User: The target is a nuclear transport factor 2 family protein from Actinomycetes: MTDRSAVEDLANRYSLAYDTADLDGIEAAFTEDATFSMKIAGNDPMSFGPRAAIMDLMRNSLSSQTDQRRHVNSNLIVEGTEDGVTRTKHYLTLLATEDGQISLLSAGLYSAEIVEEGGTLRFRKLHLDLDKAY
The starting design is an 80-residue minibinder: EEEEEEEEREVKSEIRFLIFMIRQLIRQIRRLAKRIVRAANEGDEEAFDEVAERLIEVARNLAVAFRELFEALRELRERQ

This is the structural model for those sequences.
Amino acid sequence: MTDRSAVEDLANRYSLAYDTADLDGIEAAFTEDATFSMKIAGNDPMSFGPRAAIMDLMRNSLSSQTDQRRHVNSNLIVEGTEDGVTRTKHYLTLLATEDGQISLLSAGLYSAEIVEEGGTLRFRKLHLDLDKAY
Amino acid sequence: EEEEEEEEREVKSEIRFLIFMIRQLIRQIRRLAKRIVRAANEGDEEAFDEVAERLIEVARNLAVAFRELFEALRELRERQ
Repeated sequence: MTDRSAVEDLANRYSLAYDTADLDGIEAAFTEDATFSMKIAGNDPMSFGPRAAIMDLMRNSLSSQTDQRRHVNSNLIVEGTEDGVTRTKHYLTLLATEDGQISLLSAGLYSAEIVEEGGTLRFRKLHLDLDKAY
Repeated sequence: EEEEEEEEREVKSEIRFLIFMIRQLIRQIRRLAKRIVRAANEGDEEAFDEVAERLIEVARNLAVAFRELFEALRELRERQ
């Protein structure tokens, strides 16, 4: 069974990397063939892949921000591992700080497929359901 | 045919993300506009200059995002 602590660390390293504009850290969280997808309530789903396309998305997103984001991960469930692929779910609480004000931008549910590469865990698939656009 | 459907889905995803980014950029312009008015009212020259530079940068990013959106929309039309 995949180590729960290692799964939590992957999710937290990914979120910290984004929140600190650490592009190398974001890239390291995904396999080369990874997909990242989003479904924002009231909108059609979006999907990006492979990793190079995910990195283009992240660069564009980070370059347009004027706030400090905090992607807070919680409520992790490790659903199981089959054929080397671990499936998980966890919550997102998304906060932002700008001009001295902290606001709740959105909340959501991450669903992931995680694999081991070279002794480290990486997302092969990461899907985010967001409750609200921002 | 499967490859063409995959490419169409990718273009649609790009369009949706660009619309999402444009909405964020417009909200940031609104927030920065409030800050620059406040800085002007308080006589805070340093804050005024900082926000003005940031507003110009966000406006440039918005123009790029619109250009990319129009290109993606043209590509989608050609695939239809």
How does it sit?

Reply: All structures and outcomes here are computed, not measured, and real binding may differ. The binder's first helix runs from target Met46 and Phe48, past Leu57 and Tyr134, to the acidic Glu98 and Asp99. Its second helix touches the target around Ser63 to Thr66.

User: Where does a binder with methionine in place of Glu14, leucine in place of Phe20, arginine in place of Gln28 and tyrosine in place of Glu50 stand against the start?

Reply: Ahead, by prediction, so it becomes the best design so far. Met14 packs on target Phe48, Asp56 and Leu57, where glutamate only grazed Phe48. Arg28 gains salt bridges to target Glu98 and Asp99, and Tyr50 hydrogen-bonds to Asp99. Leu20 trades target Ile40 and Tyr134 for Met46. No single mutation can take the credit.

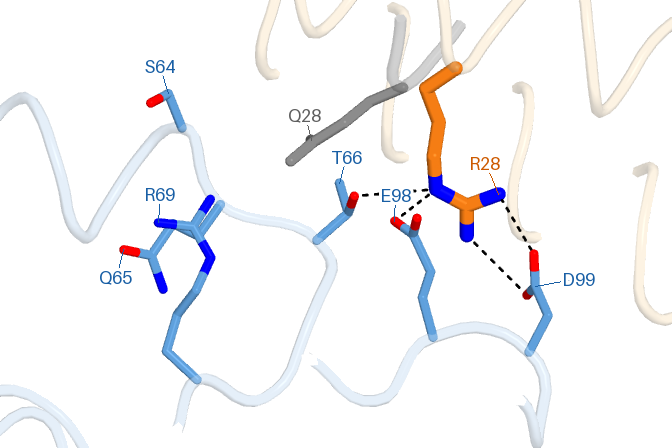
Arginine (orange) in place of Gln28 (gray), with target residues (blue) including Thr66, Glu98 and Asp99. Here and below, any dashes link polar atoms that lie close in one sampled model; the text goes by what most predictions agree on, which may be fewer bonds.

User: Is arginine in place of Gln24, with arginine in place of Glu57, an upgrade or a downgrade?

Reply: A predicted upgrade, and both carry forward. Gln24 only packed on target Tyr134. Arginine also bonds to that residue's backbone, reaches Leu105 and pairs with Asp67, apparently outweighing repulsion from the target's nearby Arg69. Position 57 makes no steady contact either way.

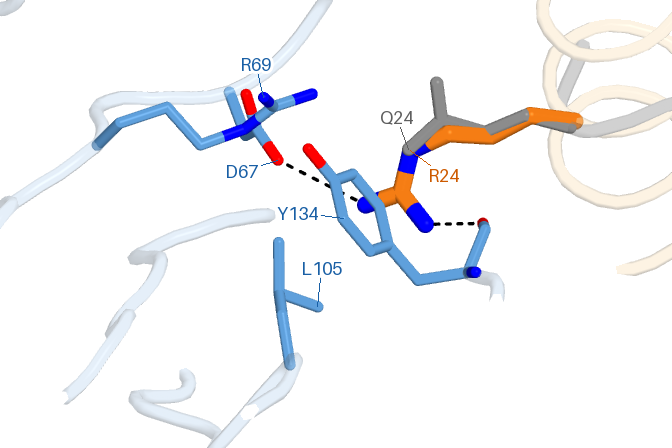
Arginine in place of Gln24, with target Asp67, Arg69, Leu105 and Tyr134.

User: Would leucine in place of Phe17, aspartate in place of Arg54 and histidine in place of Asn61 compromise the hold?

Reply: Yes, severely, in the prediction, which finds no reliable placement. Phe17 had packed on target Leu57, Asn60 and Ser61, and Asn61 against Ser64. Arg54 had paired with target Glu98 and Asp99, which aspartate might repel.

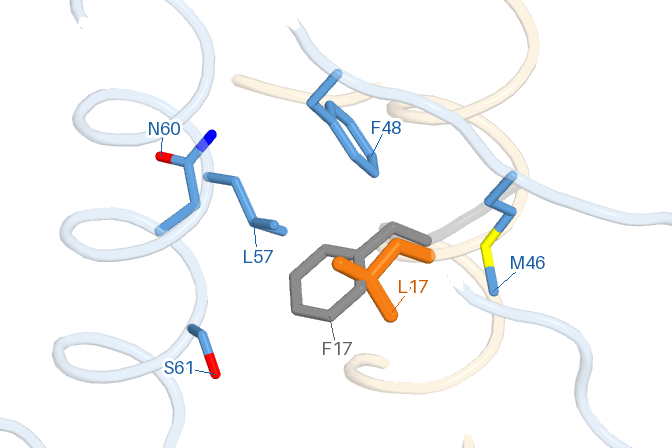
Leucine in place of Phe17, with target Leu57, Asn60 and Ser61.

User: Is binding impaired by lysine in place of Ser13, isoleucine in place of Leu20, and tryptophan in place of both Arg24 and Arg28?

Reply: Yes, heavily, as modelled, leaving no trustworthy arrangement to inspect. Tryptophans cannot keep the salt bridges to target Asp67 and Glu98, and lysine may crowd the spot where little Ser13 meets target Met46 and Phe48.

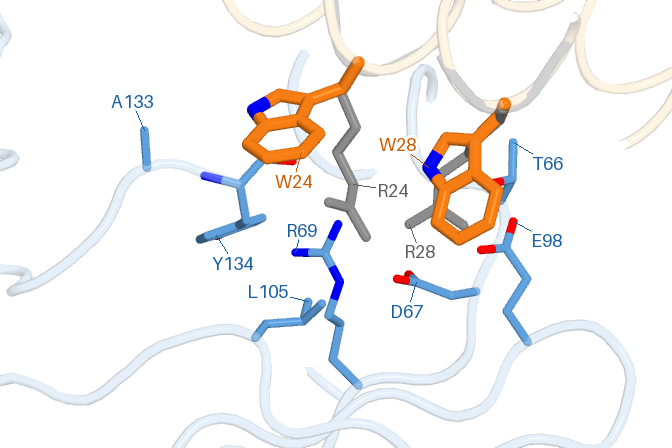
Tryptophans in place of Arg24 and Arg28, overlaid on the earlier pose, with target Asp67, Glu98 and Tyr134.

User: Give a verdict on leucine in place of Arg16 with threonine in place of Ala65: tighter, looser or the same?

Reply: Tighter, by prediction, and both stay. Leu16 gives up a salt bridge to target Asp44 and a bond to Pro45's backbone, but still packs on Asp44 and Met46, so a nonpolar chain seems sufficient. Thr65 adds contact with target Ser64.

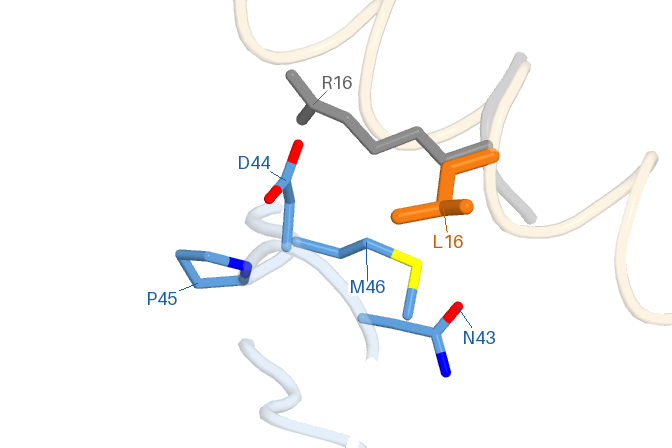
Leucine in place of Arg16, with target Asp44, Pro45 and Met46.

User: Where does threonine in place of Ser13, with glutamine in place of Arg54, stand against the best design so far?

Reply: Far behind in the prediction, with no dependable pose. Ser13 hydrogen-bonded to the backbone of target Ser47, between Met46 and Phe48, where an extra methyl may not fit. Glutamine also forfeits Arg54's salt bridge to target Asp99.

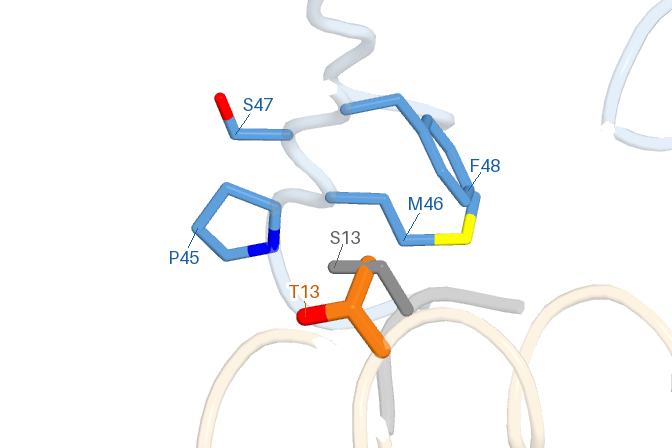
Threonine in place of Ser13, with target Met46, Ser47 and Phe48.

User: Is histidine in place of Phe17, with glutamate in place of Met21, an upgrade or a downgrade?

Reply: A large predicted downgrade. His17 keeps its neighbours and adds hydrogen bonds to target Asn60 and Ser61, while Glu21 bonds to target Ser64, where methionine packed. Those bonds may not repay the cost of taking polar groups out of water.

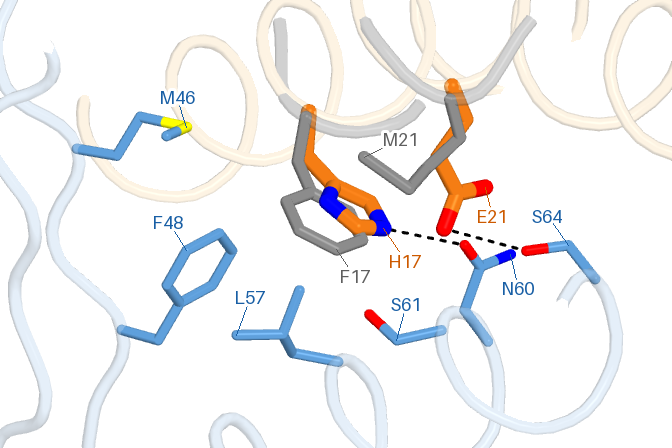
Histidine and glutamate in place of Phe17 and Met21, with target Leu57, Asn60, Ser61 and Ser64.

User: Would asparagine in place of Glu10, with glutamine in place of Arg54, compromise the hold?

Reply: Unlikely; the hold is expected to tighten, and this variant takes over. Asn10 exchanges packing on target Phe48 for a bond to Gly49's backbone, and binder Glu6 and Arg9 gain contacts nearby. Gln54 only brushes target Asp99. Since it is tolerated here, Thr13 is the likelier cause of the earlier setback.

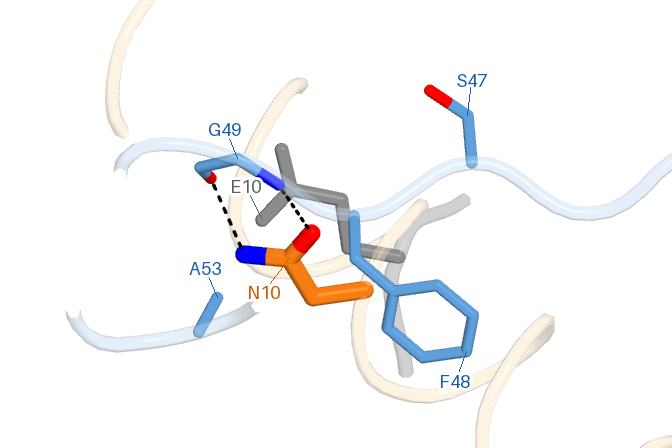
Asparagine in place of Glu10, with target Phe48 and Gly49.

User: Is binding impaired by valine in place of Arg9, tyrosine in place of Phe17 and isoleucine in place of Arg27?

Reply: Yes, by prediction. Val9 still touches target Ser47, and Tyr17 adds Met46 contact and a bond to Ser61. But Ile27 loses arginine's bond to the backbone of target Tyr134. That loss or the new hydroxyl could be responsible.

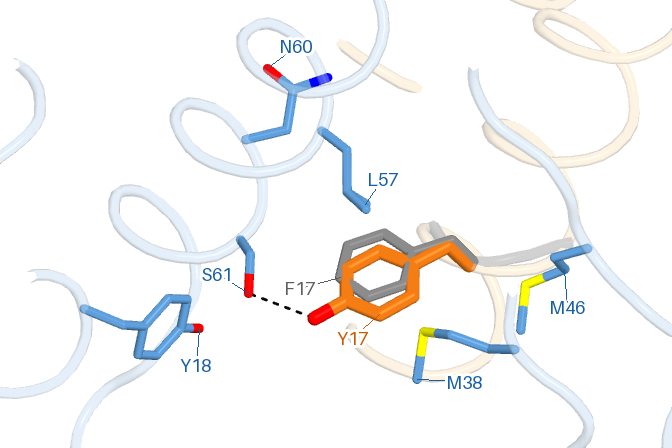
Tyrosine in place of Phe17, with target Met46, Leu57 and Ser61.

User: Tighter, looser or the same with threonine in place of Arg24 and leucine in place of Thr65?

Reply: Looser, as computed. Thr24 keeps hold of target Tyr134 but loses Asp67 and Leu105, suggesting that arginine's reach and charge matter. Leu65 packs more fully on target Ser64, without making up the difference.

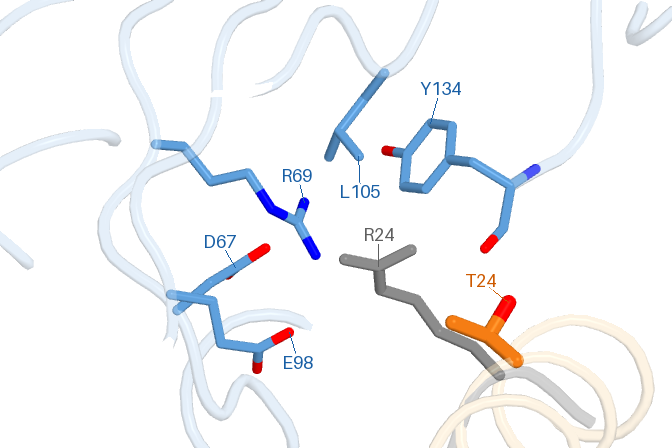
Threonine in place of Arg24, with target Asp67, Leu105 and Tyr134.

User: Where does a variant stand with aspartate in place of Glu6, phenylalanine in place of Arg27, asparagine in place of Tyr50 and tyrosine in place of Glu68?

Reply: Behind the best design so far, by prediction. Positions 6, 27 and 50 let go of target Gly49, Tyr134 and Asp99, respectively. Tyr68 still packs on target Asn60 but drops glutamate's bond to Ser63. The cost may be shared.

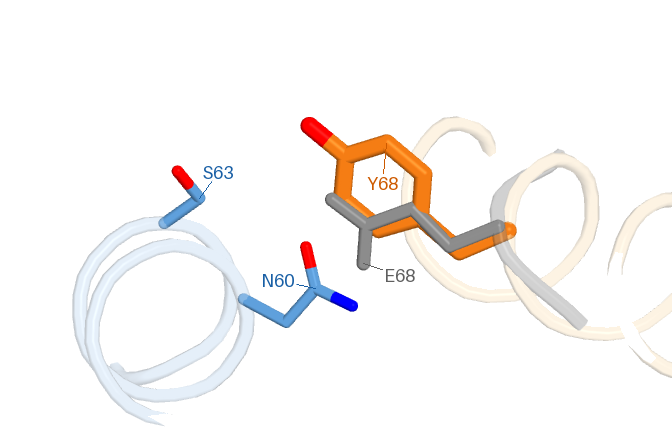
Tyrosine in place of Glu68, with target Asn60 and Ser63.

User: Upgrade or downgrade: tyrosine in place of Arg9, arginine in place of Phe17, valine in place of Arg35 and tyrosine in place of Arg57?

Reply: A steep predicted downgrade, with no credible placement. Arginine puts a charge where Phe17 lay against the target's hydrophobic Leu57, and valine cannot replace Arg35's salt bridge to target Asp99. Arg9 had touched target Ser47, while Arg57 had no steady partner.

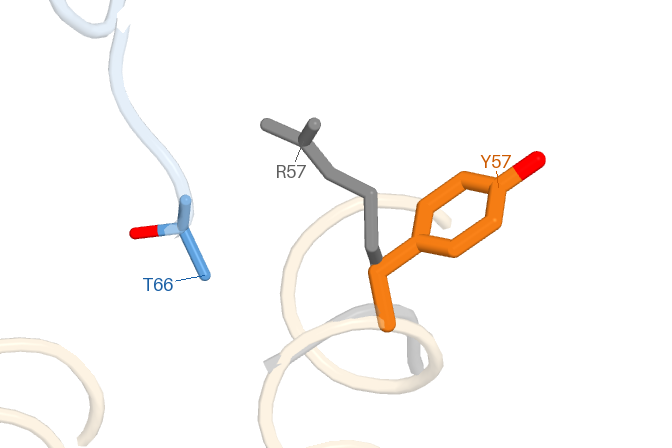
Tyrosine in place of Arg57, overlaid on the earlier pose, with target Thr66.

User: Would threonine in place of Val58, isoleucine in place of Asn61 and asparagine in place of Ala72 compromise the hold?

Reply: Unlikely; the modelled hold tightens, and all three are kept. Ile61 packs on target Ser64, replacing asparagine's contacts with Gln65 and Thr66. Thr58 eases off target Thr66, Asn72 has no steady partner, and binder Leu18 gains target Asn60. These contacts don't clearly explain the gain.

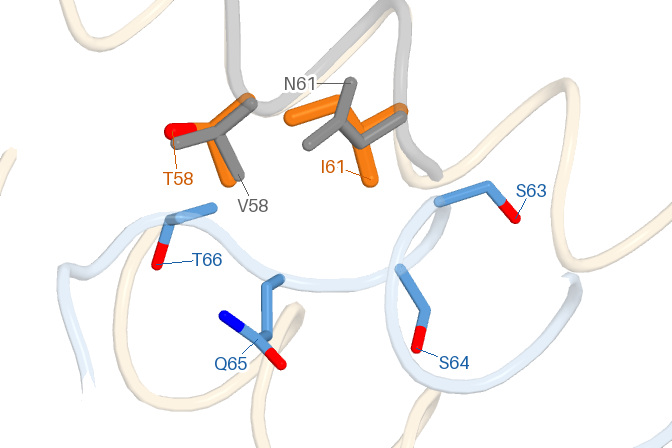
Isoleucine and threonine in place of Asn61 and Val58, with target Ser64, Gln65 and Thr66.

User: Is binding impaired by tryptophan in place of Arg24 with asparagine in place of Arg28?

Reply: Yes, the prediction has it weakened. Trp24 packs on target Gln65, Thr66, Asp67 and Tyr134, and Asn28 bonds to Thr66. Their salt bridges to target Asp67, Glu98 and Asp99 vanish, however, and neutral contacts seem a poor substitute.

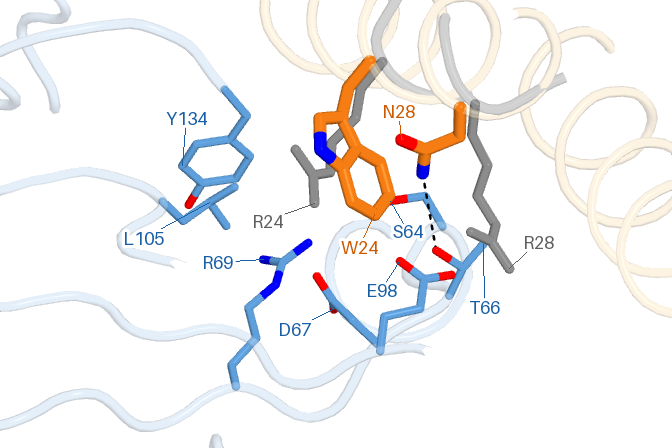
Tryptophan and asparagine in place of Arg24 and Arg28, with target Thr66, Asp67, Glu98 and Tyr134.

User: What is the verdict on asparagine in place of Leu32 with leucine in place of Ile61?

Reply: Looser, by prediction. Position 32 only grazes target Asp99 either way. Leu61 skims target Ser63 to Thr66, whereas isoleucine packed on Ser64, so the branching may matter. Asparagine could also weaken the binder's helix.

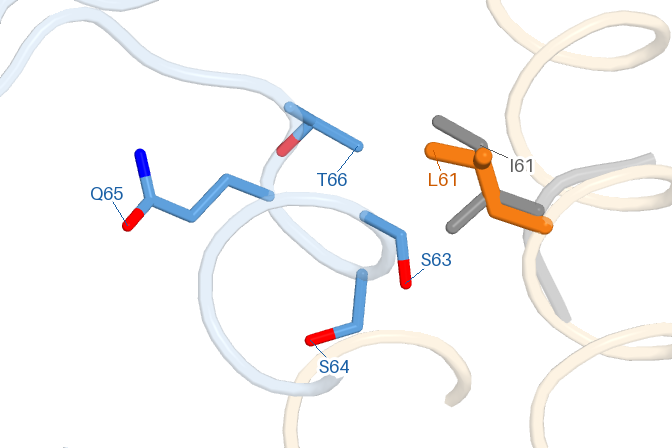
Leucine in place of Ile61, with target Ser63 to Thr66.

User: Where does a variant stand with proline in place of Leu16, isoleucine in place of Met21, methionine in place of Leu25 and tyrosine in place of Gln54?

Reply: Far behind the best design so far, as modelled. Tyr54 gains hydrogen bonds to target Thr66 and Glu98, and positions 21 and 25 change little. Pro16 loses target Asp44 and, lacking a backbone amide hydrogen, may distort the main binding helix.

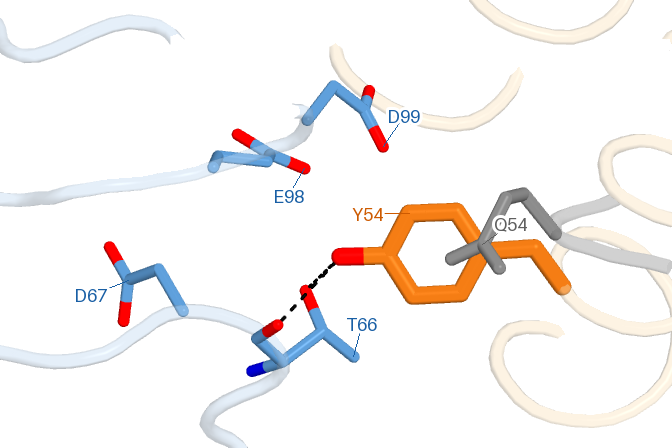
Tyrosine in place of Gln54, with target Thr66 and Glu98.

User: Which design comes out best overall?

Reply: The variant that introduced Thr58, Ile61 and Asn72, which has a confidently modelled interface and is predicted to bind far better than the start.
Its sequence is: EEEEEEEERNVKSMILFLILMIRRLIRRIRRLAKRIVRAANEGDEEAFDYVAEQLIRTARILAVTFRELFENLRELRERQ

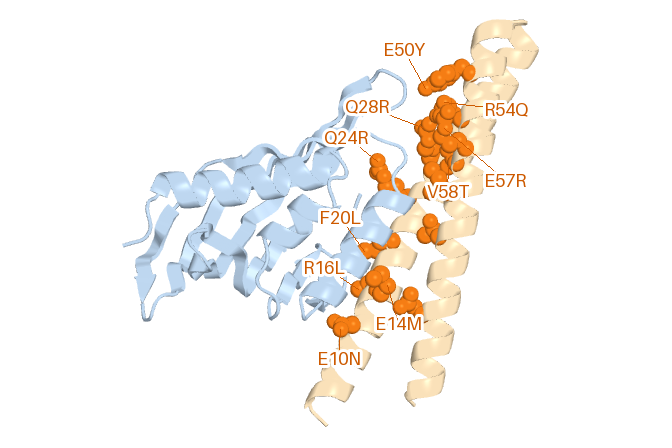
The final complex, with the target pale blue, the binder pale orange and side chains that differ from the start as orange spheres.

User: What does this target want from a binder?

Reply: Mutations came in groups, so individual roles are inferred. The predictions favor a first helix with small Ser13 and polar Asn10 bonding to the backbone of target Ser47 and Gly49. Nonpolar Met14, Leu16, Phe17 and Met21 then cover target Met46, Phe48, Leu57 and Ser64. Further along, they favor arginines: binder Arg24 for target Asp67, Arg27 for Tyr134's backbone, and Arg28 and Arg35 for the Glu98 and Asp99 patch. The second helix supports these with Tyr50 on target Asp99 and Ile61 on target Ser64.

They disfavor enlarging Ser13, replacing Phe17, neutralizing Arg24, Arg27 or Arg28, and putting proline in the binding helix. Extra hydrogen bonds alone are no sign of a better design, particularly where they make a hydrophobic contact polar.